Tuning an antibody Fv against a Fusarium exonuclease-domain protein

The surface this antibody covers runs from an exposed, glycine-rich loop and its flanking strands across to a helical patch of mixed hydrophobic and charged side chains. It belongs to a 3'-5' exonuclease domain-containing protein from Fusarium. All structures and binding outcomes here are computed, and none has been tested by experiment.

Target: MISSLTVLKDFIDSIPADATLYLDLEGKSLGRNGTLTIVTILVHPIKVTRLIDVQTLGSAAFTTPGTNGKTIKAILEDPQISKCL

Starting Fv: VH: EVQLLESGGGLVQPGGSLRLTCATSGFTANFYMLSWVRQAPGKGLEWVSSYLNLMGSIYYADSVKGRFTISRDNSKSTLSLHMNSLRAEDSALYFCAKAASVSGLYFHIDSWGQGTLVTVSS VL: DIQMTQSPSTLSASVGDRVTITCRASQSISSYLAWYQQKPGKAPKLLIYTASNLESGVPSRFSGSGSGTEFTLTISSLQPDDFATYYCQHYYRPPYTFGQGTKVEIK

A model of the two together, with the target as the first chain:
Amino acid sequence: MISSLTVLKDFIDSIPADATLYLDLEGKSLGRNGTLTIVTILVHPIKVTRLIDVQTLGSAAFTTPGTNGKTIKAILEDPQISKCL
Amino acid sequence: EVQLLESGGGLVQPGGSLRLTCATSGFTANFYMLSWVRQAPGKGLEWVSSYLNLMGSIYYADSVKGRFTISRDNSKSTLSLHMNSLRAEDSALYFCAKAASVSGLYFHIDSWGQGTLVTVSS
Amino acid sequence: DIQMTQSPSTLSASVGDRVTITCRASQSISSYLAWYQQKPGKAPKLLIYTASNLESGVPSRFSGSGSGTEFTLTISSLQPDDFATYYCQHYYRPPYTFGQGTKVEIK
Repeated sequence: MISSLTVLKDFIDSIPADATLYLDLEGKSLGRNGTLTIVTILVHPIKVTRLIDVQTLGSAAFTTPGTNGKTIKAILEDPQISKCL
Repeated sequence: EVQLLESGGGLVQPGGSLRLTCATSGFTANFYMLSWVRQAPGKGLEWVSSYLNLMGSIYYADSVKGRFTISRDNSKSTLSLHMNSLRAEDSALYFCAKAASVSGLYFHIDSWGQGTLVTVSS
Repeated sequence: DIQMTQSPSTLSASVGDRVTITCRASQSISSYLAWYQQKPGKAPKLLIYTASNLESGVPSRFSGSGSGTEFTLTISSLQPDDFATYYCQHYYRPPYTFGQGTKVEIK
């Protein structure tokens, strides 16, 4: 479980440029009053799975840059990175 | 109860500017999208812009890119649309809308404001 | 961009009629389609989300179906309160376009 910005930055830096990401979004009562709590990312082909604690990190889970300026937001929005939701 | 209250509409000349504001209340969720949707008199609904909470993602319709700016101030519970270089075709009733996700990054509008009227004419 | 085309543009019907409105996407949107009802001078109201899920408080005479590129909204027995304009919207990816609308009128 990634619950600190330091560990998050290390994870972002570890994602290969040619990776395929498998994503799962989990929360309490998703829908009209939904709260997102966890984003699960499986990094293929290295078979690394990480759980990002959105409940603890809030918006910083998505906006915190790694060493090269990449954020989870940028990775999720980049059409050149293969993603499965 | 979710409430969305738009304000800031009015009469403006072509090339002018307006700032629309939507006061948002009654939802405690963190995973939602806020949108502006407009409707010209006697016409259909047109999506204008969206702001995705948490991620801060911002999207615009091609017809407004470079002229309109959406922003969210969570501390004041407001959504804003700054409209510059206004044209006659921007004349419409502008709705503030809140969208929810039941799965993934797919957000359907579940709540609408009453709209604020923008008229662009000389 | 994904275009949404509704048919018919206008529909005349009597109370008690079964009404079907079609929405077609220019490319697949999976099931990420919503239907809205709008009465004159009012804000739109959500009826159906994710193609077939009925929003809480919406009468059971409304139903939705479809996936991919073709979707339908059905009113099984039209009531006086149902004379309105209906819009589909996809939310698969930006831009989140609407259909042009279907006005349901009294015959």

Numbering is sequential along each chain. Binder residues are marked VH or VL, and unmarked residues are the target's. Initially, CDR-H1 lies along Asn33 to Leu36, CDR-H2 meets the helices, and CDR-H3 reaches Leu25, Gly31, Arg32 and Leu85. Each round mutates the reference, meaning the best design so far.

Round 1 combines VH S57E, A100G and S101Q. The original residues respectively hydrogen-bond to Glu77, rest against Gly31 and Arg32, and pair with the Gly31 backbone. The complex is predicted to be far weaker than the reference, and no reliable pose emerges. A glutamate facing Glu77 could be repulsive, though any of the three may be responsible.

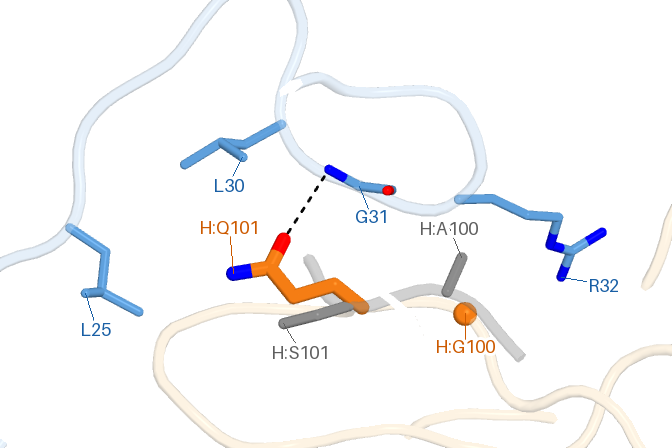
VH S101Q and A100G near Leu25, Gly31 and Arg32, with old side chains gray, new ones orange and target residues blue. These views use one predicted model apiece and draw its polar contacts as dashes; some don't hold up in repeat predictions, and the text doesn't count them.

Round 2 tries VH F31V and A100F. VH Phe31 touches Leu25 and Leu36 and pairs with the Gly34 backbone, while VH Ala100 sits against the loop. Predicted binding drops steeply, leaving no trustworthy placement. Valine may underfill one site, or phenylalanine overfill the other.

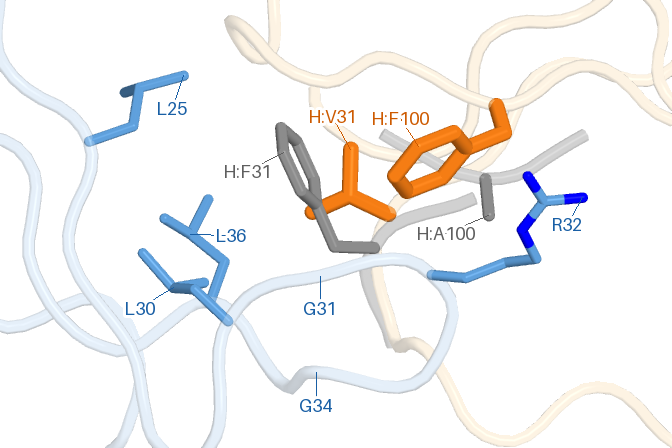
VH F31V and A100F with Leu25, Gly31, Arg32 and Leu36.

Round 3 makes VH M55K and S57R, replacing a methionine lying on Phe62 and Leu76 and the serine bonded to Glu77. After these mutations, the binder is expected to hold far more loosely. Its position is uncertain, but putting a charge on that hydrophobic pair is plausibly costly.

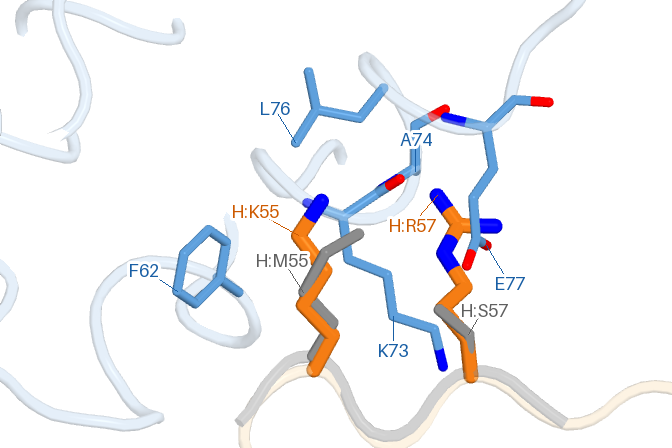
VH M55K and S57R, overlaid on the earlier pose, with Phe62, Leu76 and Glu77.

Round 4 is VH A29G, removing a methyl group that meets Asn33 and Gly34. With it, the binder is predicted to outbind the reference. Glycine only grazes the target, but VH Thr28 gains a hydrogen bond to Asn33 and VH Phe31 reaches Thr35. A smaller, more flexible residue probably lets its neighbours settle in. This becomes the reference.

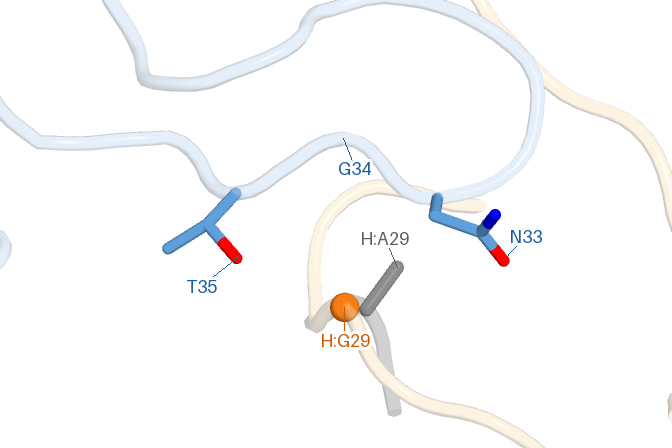
VH A29G beside Asn33, Gly34 and Thr35.

Round 5 introduces VH F31Y and L54Y. The phenylalanine now contacts Gly34, Thr35 and Leu36, and the leucine touches Leu36, Ser59 and Phe62. The variant shows a large loss in computed affinity and no convincing pose. Both mutations add bulk and a hydroxyl near Leu36, where there may be little room.

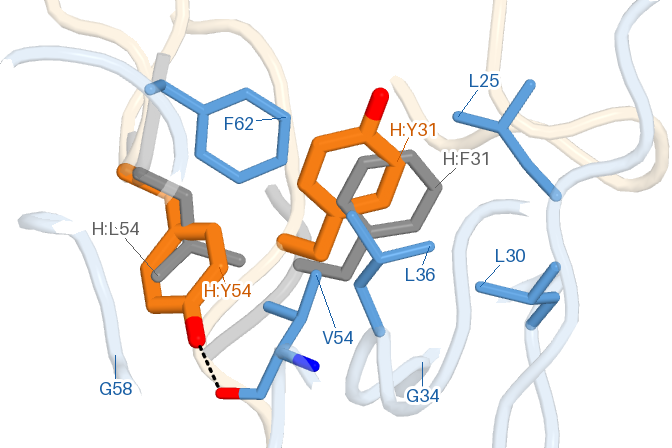
VH L54Y and F31Y with Leu25, Leu36 and Phe62.

Round 6 tests VH Y59K, at a tyrosine with no lasting target contact. In the model, the variant looks neither better nor worse than the reference. Lysine also stays off the target, which would explain the indifference, and it is not kept.

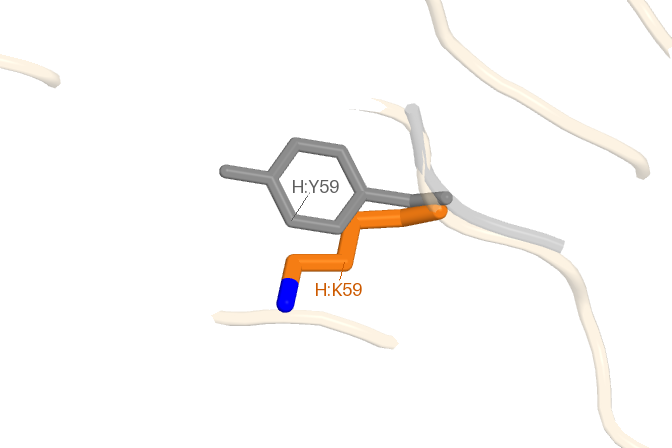
VH Y59K, with no target residue near enough to draw.

Round 7 brings VH N30K, L54I and A100G. The asparagine touches Thr35 and hydrogen-bonds to the backbones of Gly34 and Leu36; the leucine sits by Leu36 and Phe62, and the alanine by Gly31 and Arg32. The modelled complex is much weaker than the reference, without a dependable pose. Losing the asparagine's amide is one possible cause among three.

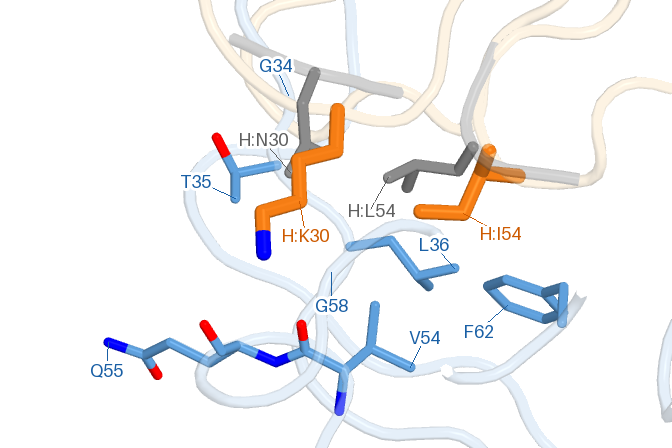
VH L54I and N30K, overlaid on the earlier pose, with Thr35, Leu36 and Phe62.

Round 8 makes VH A100P alone, at the alanine against Gly31 and Arg32. Predicted binding goes down. Proline keeps both contacts and VH Leu54 even picks up Val54, so contacts do not explain the loss. The ring may constrain CDR-H3 unfavorably.

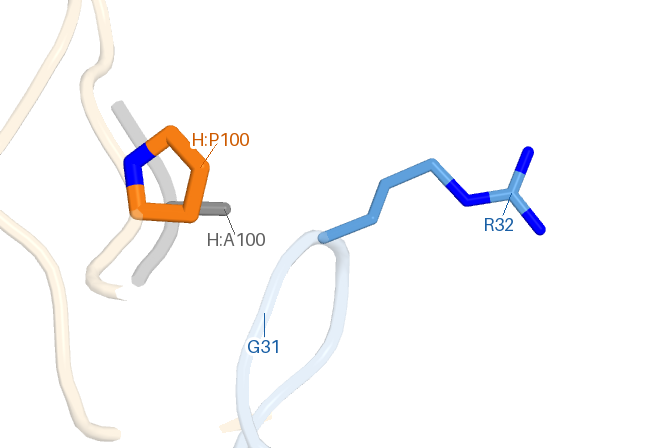
VH A100P against Gly31 and Arg32.

Round 9 pairs VH G56E with S101W. Both old residues bind through their backbones, the glycine to Lys73 and the serine to Gly31. After the change, the binder is expected to bind tighter. Both bonds survive, and tryptophan spreads over Leu25, Gly27, Leu30, Gly34 and Leu36. VH Leu54 adds contacts with Val54 and the Ser59 backbone, while VH Phe31 leaves Thr35 and VH Ala100 leaves Arg32. Burying the indole among leucines is an attractive explanation, although the glutamate may contribute. Both mutations enter the reference.

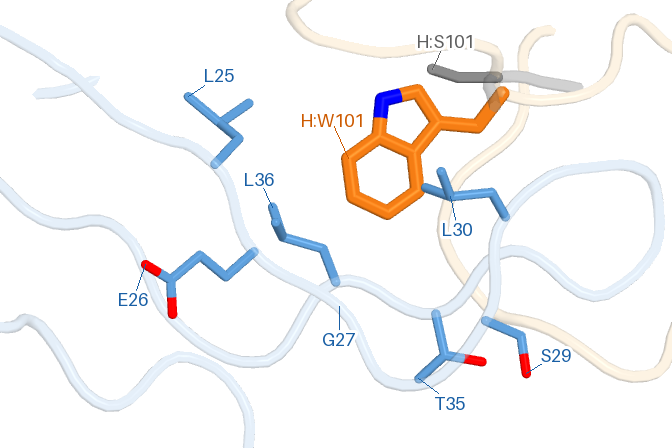
VH S101W with Leu25, Gly27, Leu30 and Leu36.

Round 10 tries VH T28N and L54S. The threonine hydrogen-bonds to Asn33, and the leucine touches Leu36, Val54, Gly58 and Phe62 while bonding to Ser59. With these included, the binder is predicted to underperform the reference. Asparagine retains a backbone-mediated bond to Asn33, but serine keeps only Ser59 and Phe62, suggesting that lost hydrophobic packing matters.

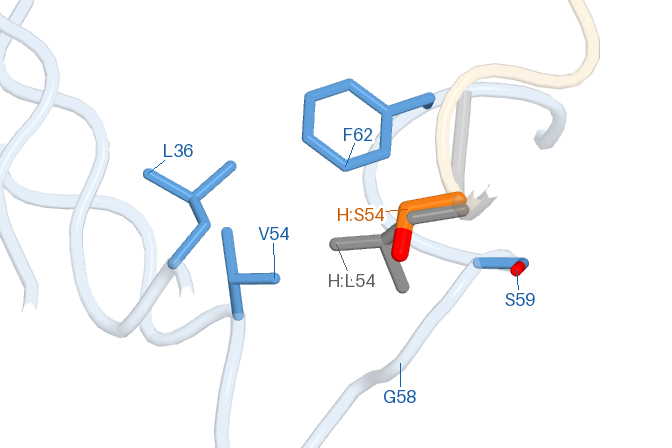
VH L54S with Leu36, Val54, Ser59 and Phe62.

Round 11 combines VH A100V, at the alanine on Gly31, with VH W101S, at the tryptophan among the leucines. The variant loses computed affinity. Valine adds Arg32, but serine holds only the Gly31 backbone bond, and VH Phe31 and VH Leu54 lose Leu25 and Val54 respectively. This fits a useful role for tryptophan, though valine could share the blame.

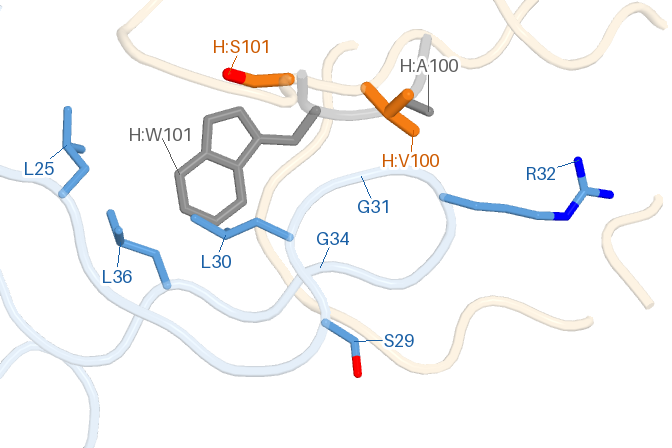
VH W101S and A100V with Leu25, Leu30, Gly31 and Arg32.

Round 12 makes VH L54I, M55N and V102I. The leucine and methionine flank Phe62, reaching Leu36 and Leu76 respectively, and the valine brushes Leu30. The variant looks like a far worse binder in the prediction, with no settled pose. Altered branching and a polar amide may together spoil the hydrophobic fit around Phe62.

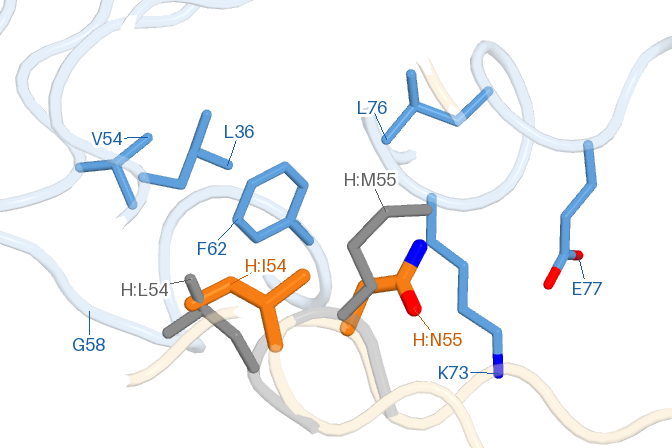
VH L54I and M55N with Leu36, Phe62 and Leu76.

Round 13 introduces VH M33E, Y59K and G104K. The methionine has no stable target contact, the tyrosine now hydrogen-bonds to Glu77, and the glycine skims Leu25. The complex is predicted to be tighter than the reference. VH Lys104 lies against Leu85 and hydrogen-bonds to its backbone, while the other two new residues make no persistent contact. VH Phe31 regains Thr35 and VH Glu56 meets Thr63, though VH Leu54 gives up Val54 and its Ser59 bond. The long reach of VH Lys104 may explain the gain, but it is not tested alone. All three carry forward.

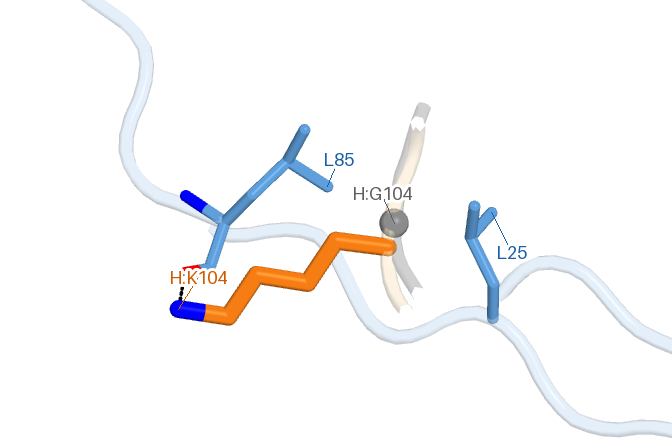
VH G104K with Leu25 and Leu85.

Round 14 tests VH S57N and D110E, at the serine bonded to Glu77 and the aspartate salt-bridged to Arg32. Predicted binding stays put. Both interactions persist, probably because the chemistry is conserved. Added packing on Glu77, Leu25 and Lys73 brings no evident benefit, and the reference stands.

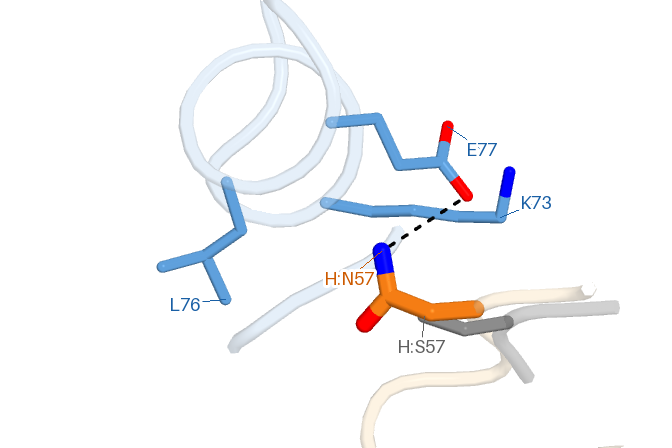
VH S57N with Lys73, Leu76 and Glu77.

Round 15 pairs VH G29Y with VL E55S. The glycine lightly touches Asn33 to Thr35, and the glutamate forms a second salt bridge to Arg32. After these mutations, the binder is expected to bind more loosely. Tyrosine covers Arg32 to Gly34 and bonds to the Arg32 backbone, but the VL salt bridge disappears, as do the VH Thr28 bond to Asn33 and the VH Phe31 contact with Thr35. Either crowding or the missing charge could outweigh the new contacts.

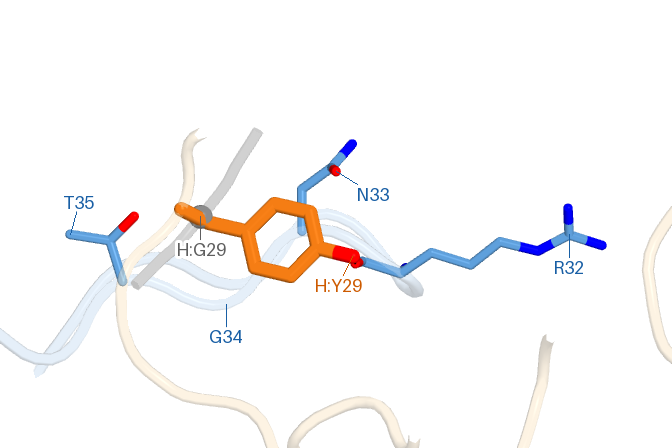
VH G29Y along Arg32, Asn33 and Gly34.

Round 16 makes VH T28V, VH S57N and VL E55F, whose original residues make polar contacts with Asn33, Glu77 and Arg32 respectively. With this set, the binder is predicted to fall short of the reference. Asparagine again holds Glu77, while valine and phenylalanine merely lean on their partners. Trading a hydrogen bond and a salt bridge for nonpolar contact seems the likely cost.

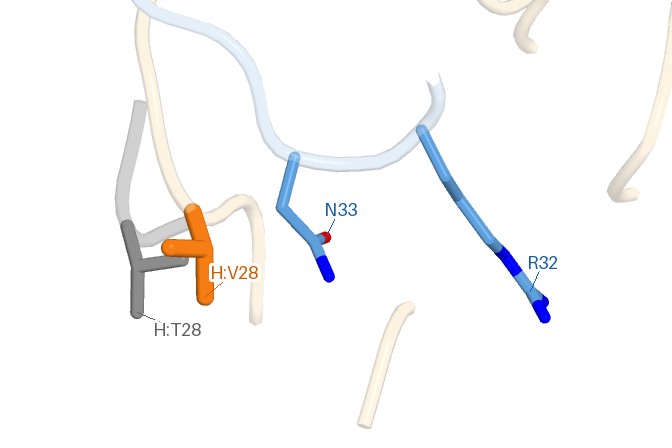
VH T28V near Arg32 and Asn33.

Round 17 tries VH N30L and V102I, at the asparagine engaging Gly34 to Leu36 and the valine at the edge of Leu30. The variant suffers a large loss in computed affinity. Isoleucine remains peripheral, but leucine keeps only the Gly34 backbone bond, and VH Leu54 slips off Leu36. Leucine's side chain cannot hydrogen-bond to the Leu36 backbone, which points to the missing amide.

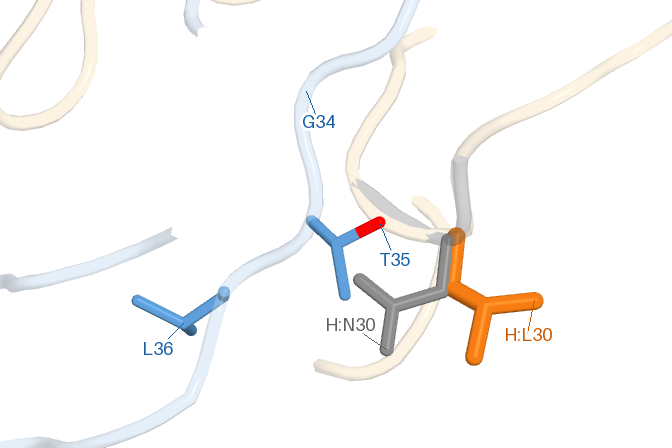
VH N30L with Gly34, Thr35 and Leu36.

Round 18 combines VH F31M and M55Y, changing the ring on Thr35 and Leu36 and the methionine on Phe62 and Leu76. In the model, this looks like a worse binder than the reference. Both replacements keep those contacts and tyrosine adds Lys73, but VH Leu54 loses Gly58 and VH Glu56 loses Thr63. Tyrosine may nudge CDR-H2 aside, though the contacts give no clear cause.

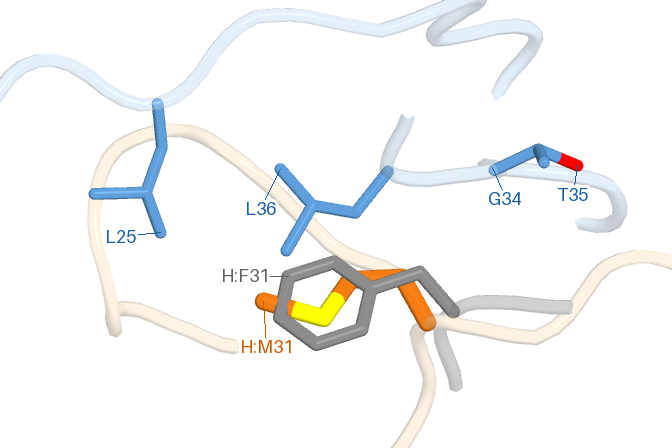
VH F31M with Leu25, Thr35 and Leu36.

The best design is the round 13 reference, carrying VH A29G, M33E, G56E, Y59K, S101W and G104K. It is predicted to bind far better than the starting Fv, with moderate confidence in the modelled interface.

Final Fv: VH: EVQLLESGGGLVQPGGSLRLTCATSGFTGNFYELSWVRQAPGKGLEWVSSYLNLMESIKYADSVKGRFTISRDNSKSTLSLHMNSLRAEDSALYFCAKAAWVSKLYFHIDSWGQGTLVTVSS VL: DIQMTQSPSTLSASVGDRVTITCRASQSISSYLAWYQQKPGKAPKLLIYTASNLESGVPSRFSGSGSGTEFTLTISSLQPDDFATYYCQHYYRPPYTFGQGTKVEIK

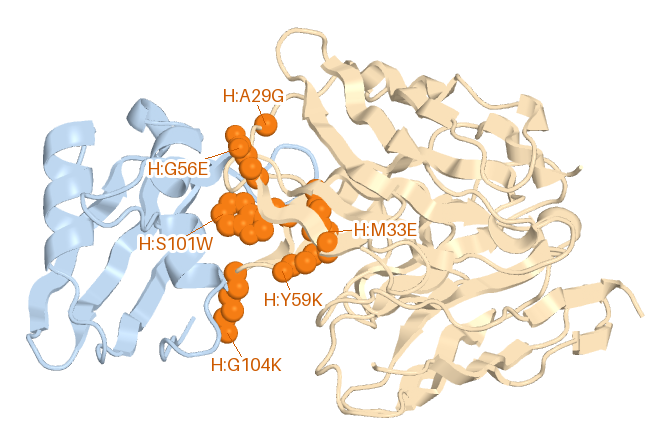
The final complex, with the target pale blue, the binder pale orange and the mutated side chains as orange spheres.

The predictions favor a close polar fit along the target's loop and adjoining strand: VH Thr28 bonding to Asn33, glycine at VH 29, and VH Asn30 engaging the Gly34 and Leu36 backbones. Arg32 appears best served by two carboxylates, from VH 110 and VL 55, with VH Lys98 on its backbone. They favor large hydrophobic groups around Leu25 and Leu36, supplied by VH Phe31 and VH Trp101, and aliphatic VH Leu54 and VH Met55 around Phe62. Serine or asparagine at VH 57 suits Glu77, while VH Lys104 and VH Leu105 cover Leu85.

The models disfavor proline at VH 100, where alanine is the safest choice. They also caution against removing the VH 30 amide or VL 55 charge, and against polar or charged replacements at VH 54, 55 and, for charges, 57, although these lessons come from combined mutations and remain inferences.